# Designing a minibinder around a phenylalanine on an Hpt domain

A phenylalanine stands out at this site on an Hpt domain-containing protein from Rhodobacterales. It belongs to a hydrophobic stretch of one helix, beside another helix rich in acidic residues. The structures and binding outcomes described here were all predicted by computer, not measured.

Target sequence: MMNEQMIPGIGRIRARFLEMLPDRLNELEDFFAEMQEDSLDMEALDQSQGILHKIAGTAGTLGLQELGDMARTCENNIVGLMKNGTPDLEQVFIDLGRFFAIAEEALEDWPVAQAKYA

Starting 64-residue minibinder: PPSPEEEASEILPLIQEYIKKAGKGSKEAKKKRREERRKEREKGKGELSILRRLLILLAAVASQ

Structure prediction before any mutation:
């Protein structure tokens, strides 16, 4: 299903996704940073889920499978928090950290990939 | 050297303390702090926030 990077259009769509990704990461960070005071800030959790859901649904088709998979894991953690609170916040934070690490790696690789095709 | 479990136990409280401070106050106060963070990000080229760095470190430790 994944197109090769030599196919026109898919690389451009991937580049636009990566261009917008820092804003999505900043929004996600903000919602997580603000969540703890109210115990379970359902609005922040819902908005976090929305960001993760879109990434999980699109990243794999752009060749960013690992990012999409980790976004799905983090989304599932958010759903659990909204249903029954936080039985294991440590795992939620670990998975979110993995998601950020994968995302930052993809952003670092993007300029190199662009140079390769320029 | 400390085990990954021991290192994680030192990092997690720092994350929780950061979130507690960042999430304090009314919705209006949180919104104001969010806007301040946005402006700080625009000034800081390529710098990750301390929260994001702590989360990434926690994940790296947990993977060992």
């Amino acid at each position: 299903m994944m197109n090769e990077q030599m196919i026109p259009g898919i690389g451009r769509i991937r580049a636009r996704f990566l261009e917008m990704l820092p804003d999505r990461l900043n929004e996600l960070e903000d919602f997580f940073a603000e969540m703890q005071e109210d115990s379970l800030d359902m609005e922040a959790l819902d908005q976090s889920q929305g960001i993760l859901h879109k990434i999980a649904g699109t990243a794999g088709t752009l060749g960013l499978q690992e990012l999409g998979d980790m976004a799905r894991t983090c989304e599932n953690n958010i759903v659990g928090l909204m249903k029954n609170g936080t039985p294991d916040l440590e795992q939620v934070f670990i998975d979110l950290g993995r998601f950020f690490a994968i995302a930052e790696e993809a952003l670092e690789d993007w300029p190199v990939a662009q140079a390769k095709y320029a | 050297p400390p085990s990954p479990e021991e290192e994680a136990s030192e990092i997690l409280p720092l994350i929780q303390e950061y979130i507690k401070k960042a999430g304090k106050g009314s919705k209006e106060a949180k919104k104001k702090r969010r806007e301040e963070r946005r402006k700080e990000r625009e000034k800081g080229k390529g710098e990750l926030s301390i929260l994001r760095r702590l989360l990434i470190l926690l994940a790296a430790v947990a993977s060992q």

Target residues are labelled as such throughout; all others are the binder's. Initially, helix 1 laid Leu12, Ile15 and Ile19 against target Phe93. Helix 2 offered basic side chains to target Glu29, Asp30, Glu34 and Asp41, while helix 3 covered the surface from target Phe93 to Ala101.

Each mutant was made from the baseline, the best design so far, and its substitutions were carried forward only if it ranked better.

## Lysine 45 to glutamate, leucine 55 to phenylalanine

This mutant ranked worse than the starting baseline. Loop position 45 had no stable target contact with either residue. In helix 3, Phe55 met target Phe93, Leu96 and Phe100, just as leucine had. The ring may have fitted less comfortably, although its effect was not isolated.

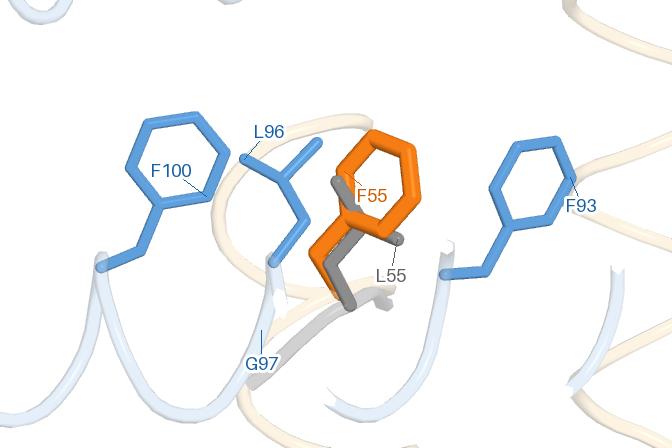
Leucine 55 to phenylalanine beside target Phe93, Leu96 and Phe100, with the old side chain gray, the new orange and target residues blue. The close-ups each come from a single predicted structure, whose polar contacts are dashed; the text counts only contacts that most of the models share.

## Lysine 24 to leucine, arginine 34 to tyrosine

The pair ranked worse. Arg34 in helix 2 had formed a salt bridge with target Glu34, whereas uncharged tyrosine found no lasting partner. Leu24, in a loop, only grazed target Ala33. The binder shifted, and Ile15 and Ile19 left target Phe93, suggesting that arginine had helped position it.

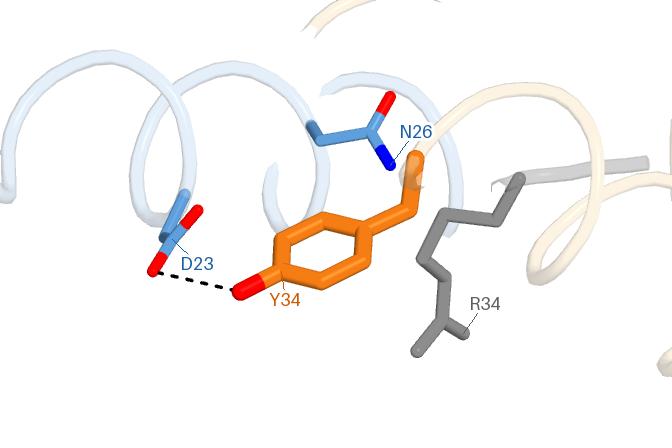
Arginine 34 to tyrosine, with target Asp23 and Asn26 and the old binder overlaid on the new pose.

## Alanine 8 to leucine, isoleucine 19 to asparagine

These helix 1 substitutions ranked worse. Leu8 made no steady contact. Asn19 gave up isoleucine's contact with target Phe93 and hydrogen-bonded to the backbone of target Phe32 and Met35. Polar groups must shed water to form such bonds, so these may not have repaid the lost hydrophobic packing.

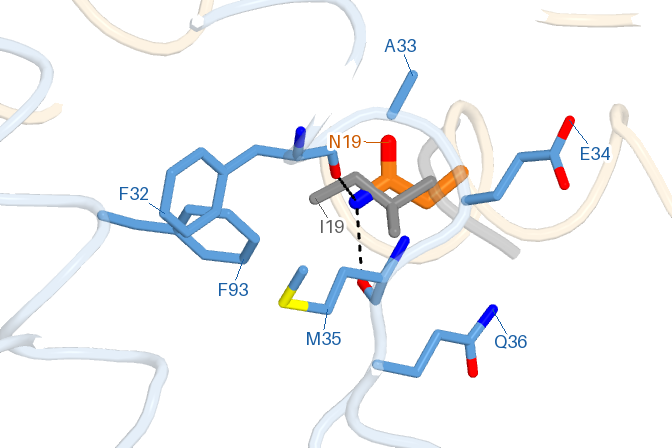
Isoleucine 19 to asparagine among target Phe32, Met35 and Phe93.

## Proline 4 to valine, isoleucine 19 to asparagine

This combination also ranked worse. Position 4, early in helix 1, stayed off the interface, and Asn19 made the same exchange. In both Asn19 mutants, Leu12 left target Phe93 and Arg34 lost its bridge to target Glu34, pointing toward the shared asparagine as the cause.

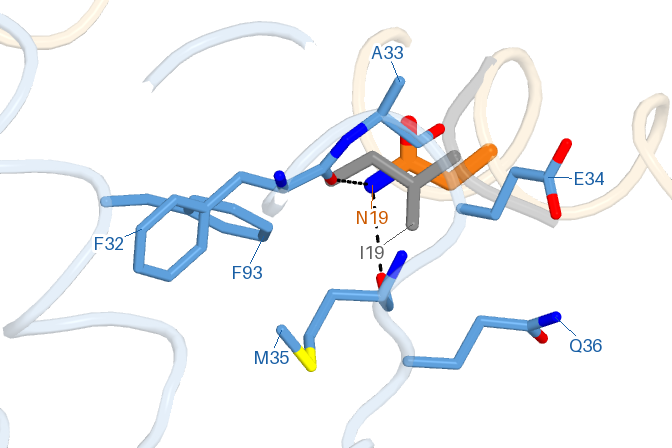
Isoleucine 19 to asparagine with target Ala33, Glu34 and Phe93.

## Glycine 23 to alanine, arginine 34 to lysine

The mutant ranked far worse. Ala23, ending helix 1, merely brushed target Gln36. Lys34 kept the positive charge but not the bridge to target Glu34, perhaps lacking arginine's reach and broad hydrogen-bonding tip. Leu12 and Ile15 also came away from target Phe93.

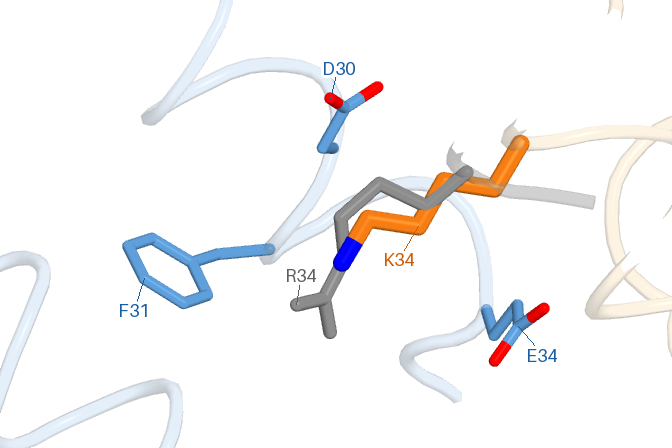
Arginine 34 to lysine beside target Asp30, Phe31 and Glu34.

## Isoleucine 56 to arginine, leucine 58 to alanine

Together, these helix 3 substitutions ranked far worse. Arg56 retained contact with target Phe100 and Ala101 and added a salt bridge to target Glu104. The short Ala58, however, no longer reached target Phe93 and Ile94. Uncovering that hydrophobic surface plausibly outweighed the new bridge.

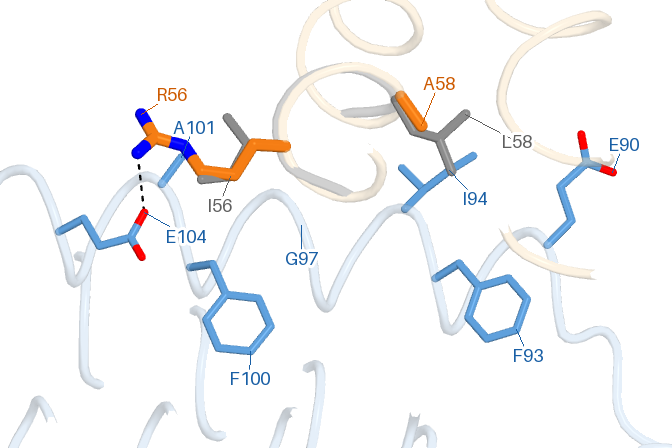
Isoleucine 56 to arginine and leucine 58 to alanine, with target Phe93, Ile94, Phe100 and Glu104.

## Glycine 23 to arginine, lysine 24 to asparagine

The result ranked worse. Despite its length, Arg23 only skimmed target Glu34 and Gln36, and loop position 24 remained unengaged. Arg33 replaced Arg34 as the partner of target Glu34, and Leu12 left target Phe93, so the substitutions may have disturbed existing contacts for little return.

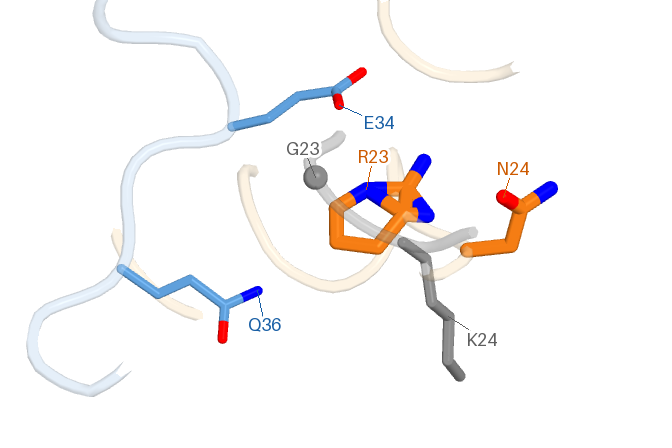
Glycine 23 to arginine and lysine 24 to asparagine near target Glu34 and Gln36, with the old binder overlaid on the new pose.

## Isoleucine 19 to asparagine, alanine 22 to serine

This mutant ranked worse than the baseline. Asn19 again traded target Phe93 for backbone hydrogen bonds, while position 22, a helical turn away, moved from target Ala33 to Glu34. This face of helix 1 appeared better suited to nonpolar side chains.

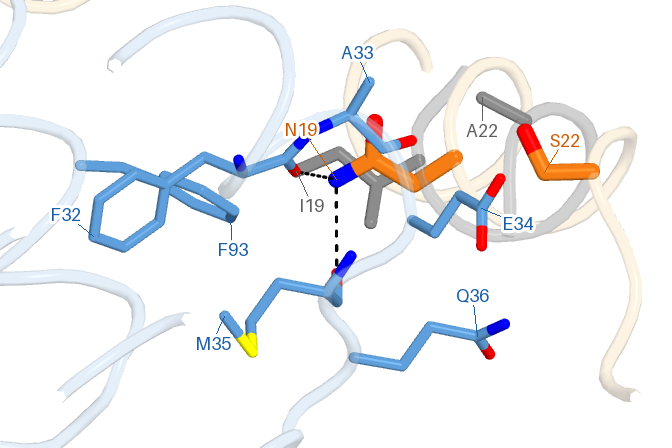
Isoleucine 19 to asparagine and alanine 22 to serine, with target Ala33, Glu34 and Phe93.

## Glycine 23 to glutamate, arginine 52 to isoleucine

These substitutions ranked far worse. The binder could not be placed reliably, leaving no new contacts to interpret. From helix 3, Arg52 had bridged target Glu29 and Glu104, hydrogen-bonded to target Asn26 and rested against target Leu25 and Phe100. Isoleucine cannot supply those polar interactions, though Glu23 may also have contributed.

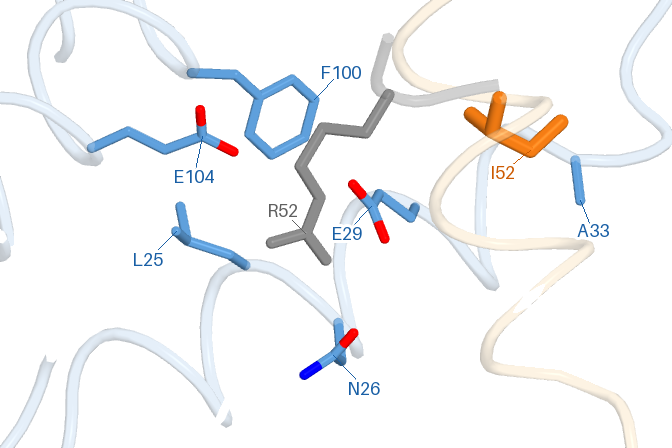
Arginine 52 to isoleucine with target Asn26, Glu29, Phe100 and Glu104.

## Arginine 41 to tyrosine, serine 49 to asparagine

The pair ranked far worse. In helix 2, Tyr41 still touched target Asn26 but lost arginine's hydrogen bond to it and the bridges to target Glu29 and Asp30. Loop residue Asn49 met target Glu29 without serine's hydrogen bond. Simple contact seemed a poor replacement for polar pairing.

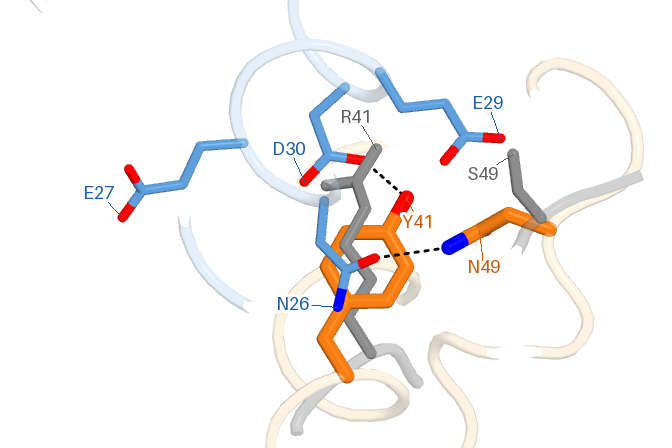
Arginine 41 to tyrosine and serine 49 to asparagine near target Asn26, Glu29 and Asp30, with the old binder overlaid on the new pose.

## Glutamine 16 to arginine, leucine 57 to glutamine

This mutant ranked better and became the baseline. Gln16 in helix 1 had scarcely reached target Leu89 and Phe93; Arg16 instead lay against Glu37 in a target loop and formed a salt bridge. Position 57 in helix 3 had no stable contact before or after. The added charge pair, which cost no established contact, was the likelier cause, but both substitutions were carried forward.

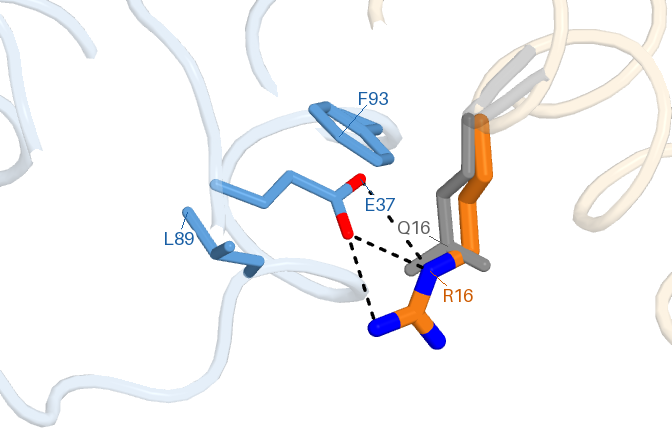
Glutamine 16 to arginine with target Glu37, Leu89 and Phe93.

## Lysine 24 to glutamate, leucine 55 to isoleucine

Against the new baseline, this mutant ranked worse. Glu24 lost lysine's faint contact with target Gln36. Ile55 kept leucine's partners, yet Leu12 left target Phe93 and Lys30 lost its bridge to target Asp41. Either isoleucine's different branching or the charge reversal could have unsettled the fit.

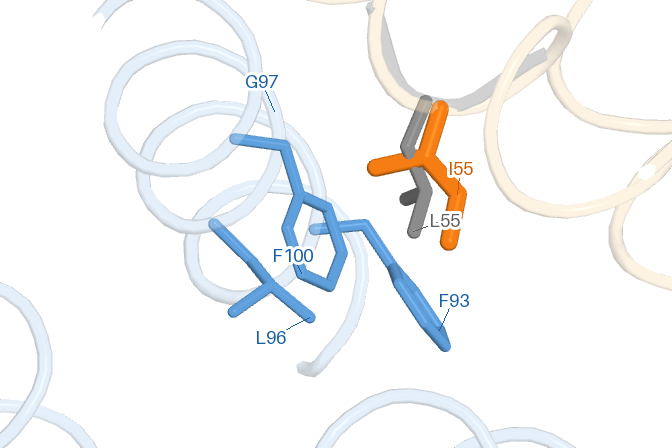
Leucine 55 to isoleucine beside target Phe93, Leu96 and Phe100.

## Isoleucine 19 to valine, arginine 34 to lysine

The combination ranked worse. Val19, one carbon smaller, touched target Ala33, Glu34 and Met35 but fell short of target Phe93. Lys34 again failed to bridge to target Glu34. Both substitutions preserved chemical class, suggesting that length and shape mattered too.

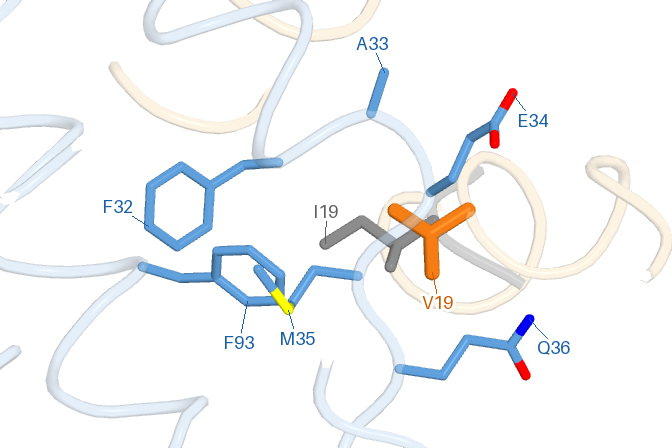
Isoleucine 19 to valine among target Ala33, Met35 and Phe93.

## Lysine 30 to arginine, leucine 51 to tyrosine

This mutant ranked far worse. In helix 3, Tyr51 kept target Ala33 and added contacts with target Glu29 and Phe32, including a hydrogen bond to the latter's backbone. In helix 2, Arg30 lost lysine's bridge to target Asp41. That loss, or crowding by the ring, may have outweighed the gains.

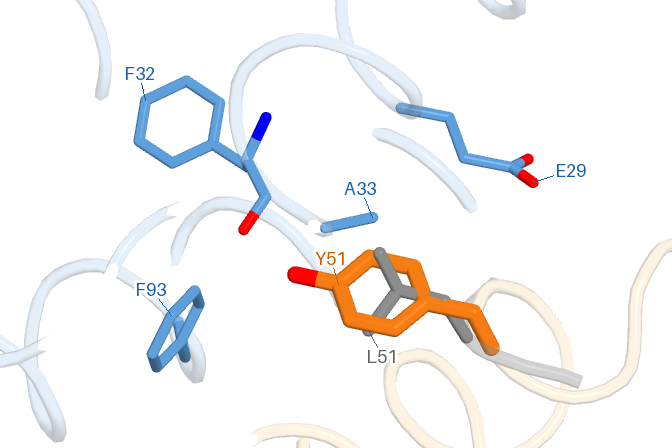
Leucine 51 to tyrosine with target Glu29, Phe32 and Ala33.

## Leucine 51 to glutamate, alanine 59 to serine

These helix 3 substitutions ranked far worse. Where leucine had rested on target Ala33, Glu51 put a negative charge beside target Glu29. Ser59 kept alanine's contacts with target Gly97 and Arg98. Repulsion at position 51 seemed the likelier problem, and Leu12 and Ile15 also left target Phe93.

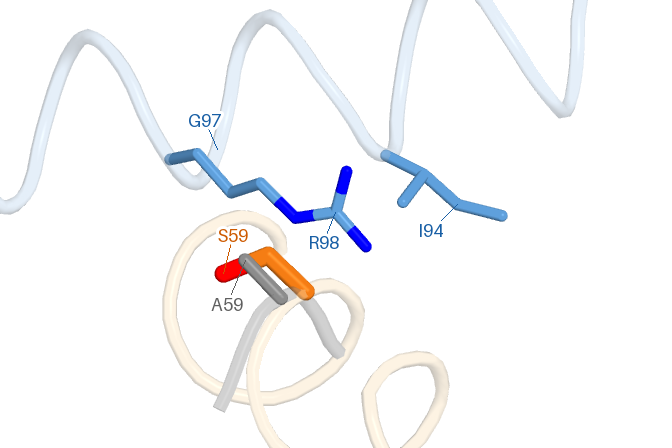
Alanine 59 to serine beside target Ile94, Gly97 and Arg98.

## Arginine 41 to glutamine, serine 49 to arginine

The mutant ranked far worse. Gln41 hardly engaged the target, while Arg49 took over the bridges to target Glu29 and Asp30. Meanwhile, Leu12, Arg16 and Ala22 lost packing contacts. The same charge pairs, made from the loop, apparently did not seat the binder equally well.

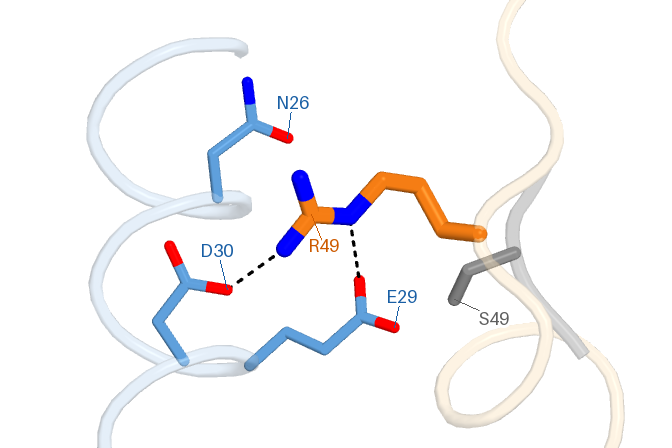
Serine 49 to arginine with target Asn26, Glu29 and Asp30.

## Arginine 34 to tyrosine, arginine 52 to isoleucine

This pair also ranked far worse. Tyr34 touched target Asp30, and Ile52 touched target Glu29 and Phe100, but the arginines' salt bridges were gone, as was that between Arg16 and target Glu37. Removing positive charge opposite such an acidic surface probably drove the decline.

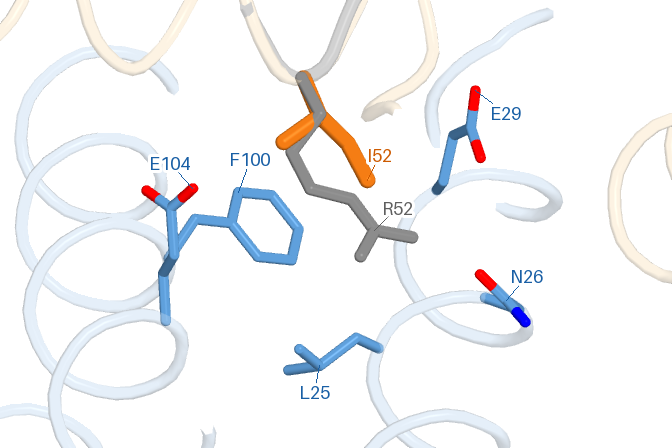
Arginine 52 to isoleucine among target Glu29, Phe100 and Glu104.

## Glutamate 7 to leucine, lysine 45 to glutamate

The mutant ranked better, and both substitutions joined the baseline. Neither position 7 in helix 1 nor loop position 45 held a stable target contact before or after. Gly23 lost a backbone hydrogen bond to target Gln36, and Arg52 lost packing against target Glu29. The contacts did not explain the gain.

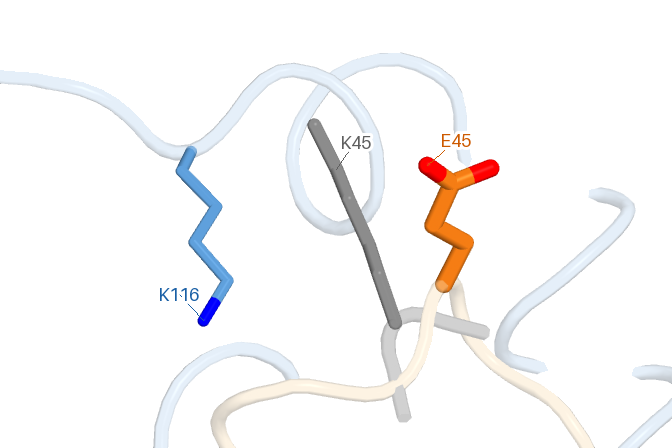
Lysine 45 to glutamate with target Lys116.

## Isoleucine 19 to asparagine, leucine 55 to phenylalanine

Compared with that baseline, this mutant ranked far worse. Asn19 once more exchanged target Phe93 for backbone hydrogen bonds, and Phe55 kept leucine's neighbours. Arg16 and Ala22 lost packing contacts. Altering both residues around target Phe93 may have compounded the cost.

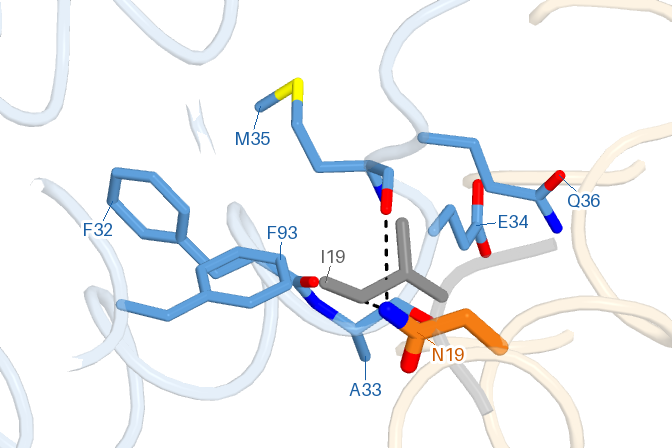
Isoleucine 19 to asparagine beside target Phe32, Met35 and Phe93.

## The resulting design and what this target wants

The best design combined glutamate 7 to leucine, glutamine 16 to arginine, lysine 45 to glutamate and leucine 57 to glutamine. It ranked far better than the start, with a confidently predicted interface.

Final sequence: PPSPEELASEILPLIREYIKKAGKGSKEAKKKRREERRKEREKGEGELSILRRLLIQLAAVASQ

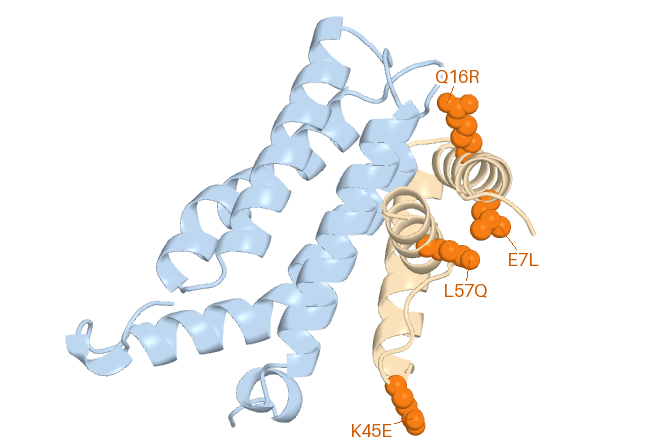
The final complex, with the target pale blue, the binder pale orange and side chains that differ from the start as orange spheres.

Because substitutions came in pairs, the preferences of individual positions remained inferences. The predictions favored aliphatic side chains around target Phe93, supplied by Leu12, Ile15, Ile19, Leu55 and Leu58, with Ala22 and Leu51 covering target Ala33 and Ile56 covering target Phe100. Most mutants that ranked worse lost the contact between Leu12 and target Phe93.

Around that core, the predictions favored well-placed positive charges: Arg16 for target Glu37, Lys30 for target Asp41, Arg34 and Arg37 for target Glu34, Arg41 for target Glu29 and Asp30, and Arg52 for target Glu29 and Glu104. The small, polar Ser49 added a hydrogen bond to target Glu29.

The predictions argued against shortening positions 19 or 58, making position 19 polar, reshaping Leu55, putting an acid or a bulky ring at position 51, and replacing Arg34, Arg41 or Arg52. New polar contacts were generally not favored when they came at the expense of existing packing or salt bridges.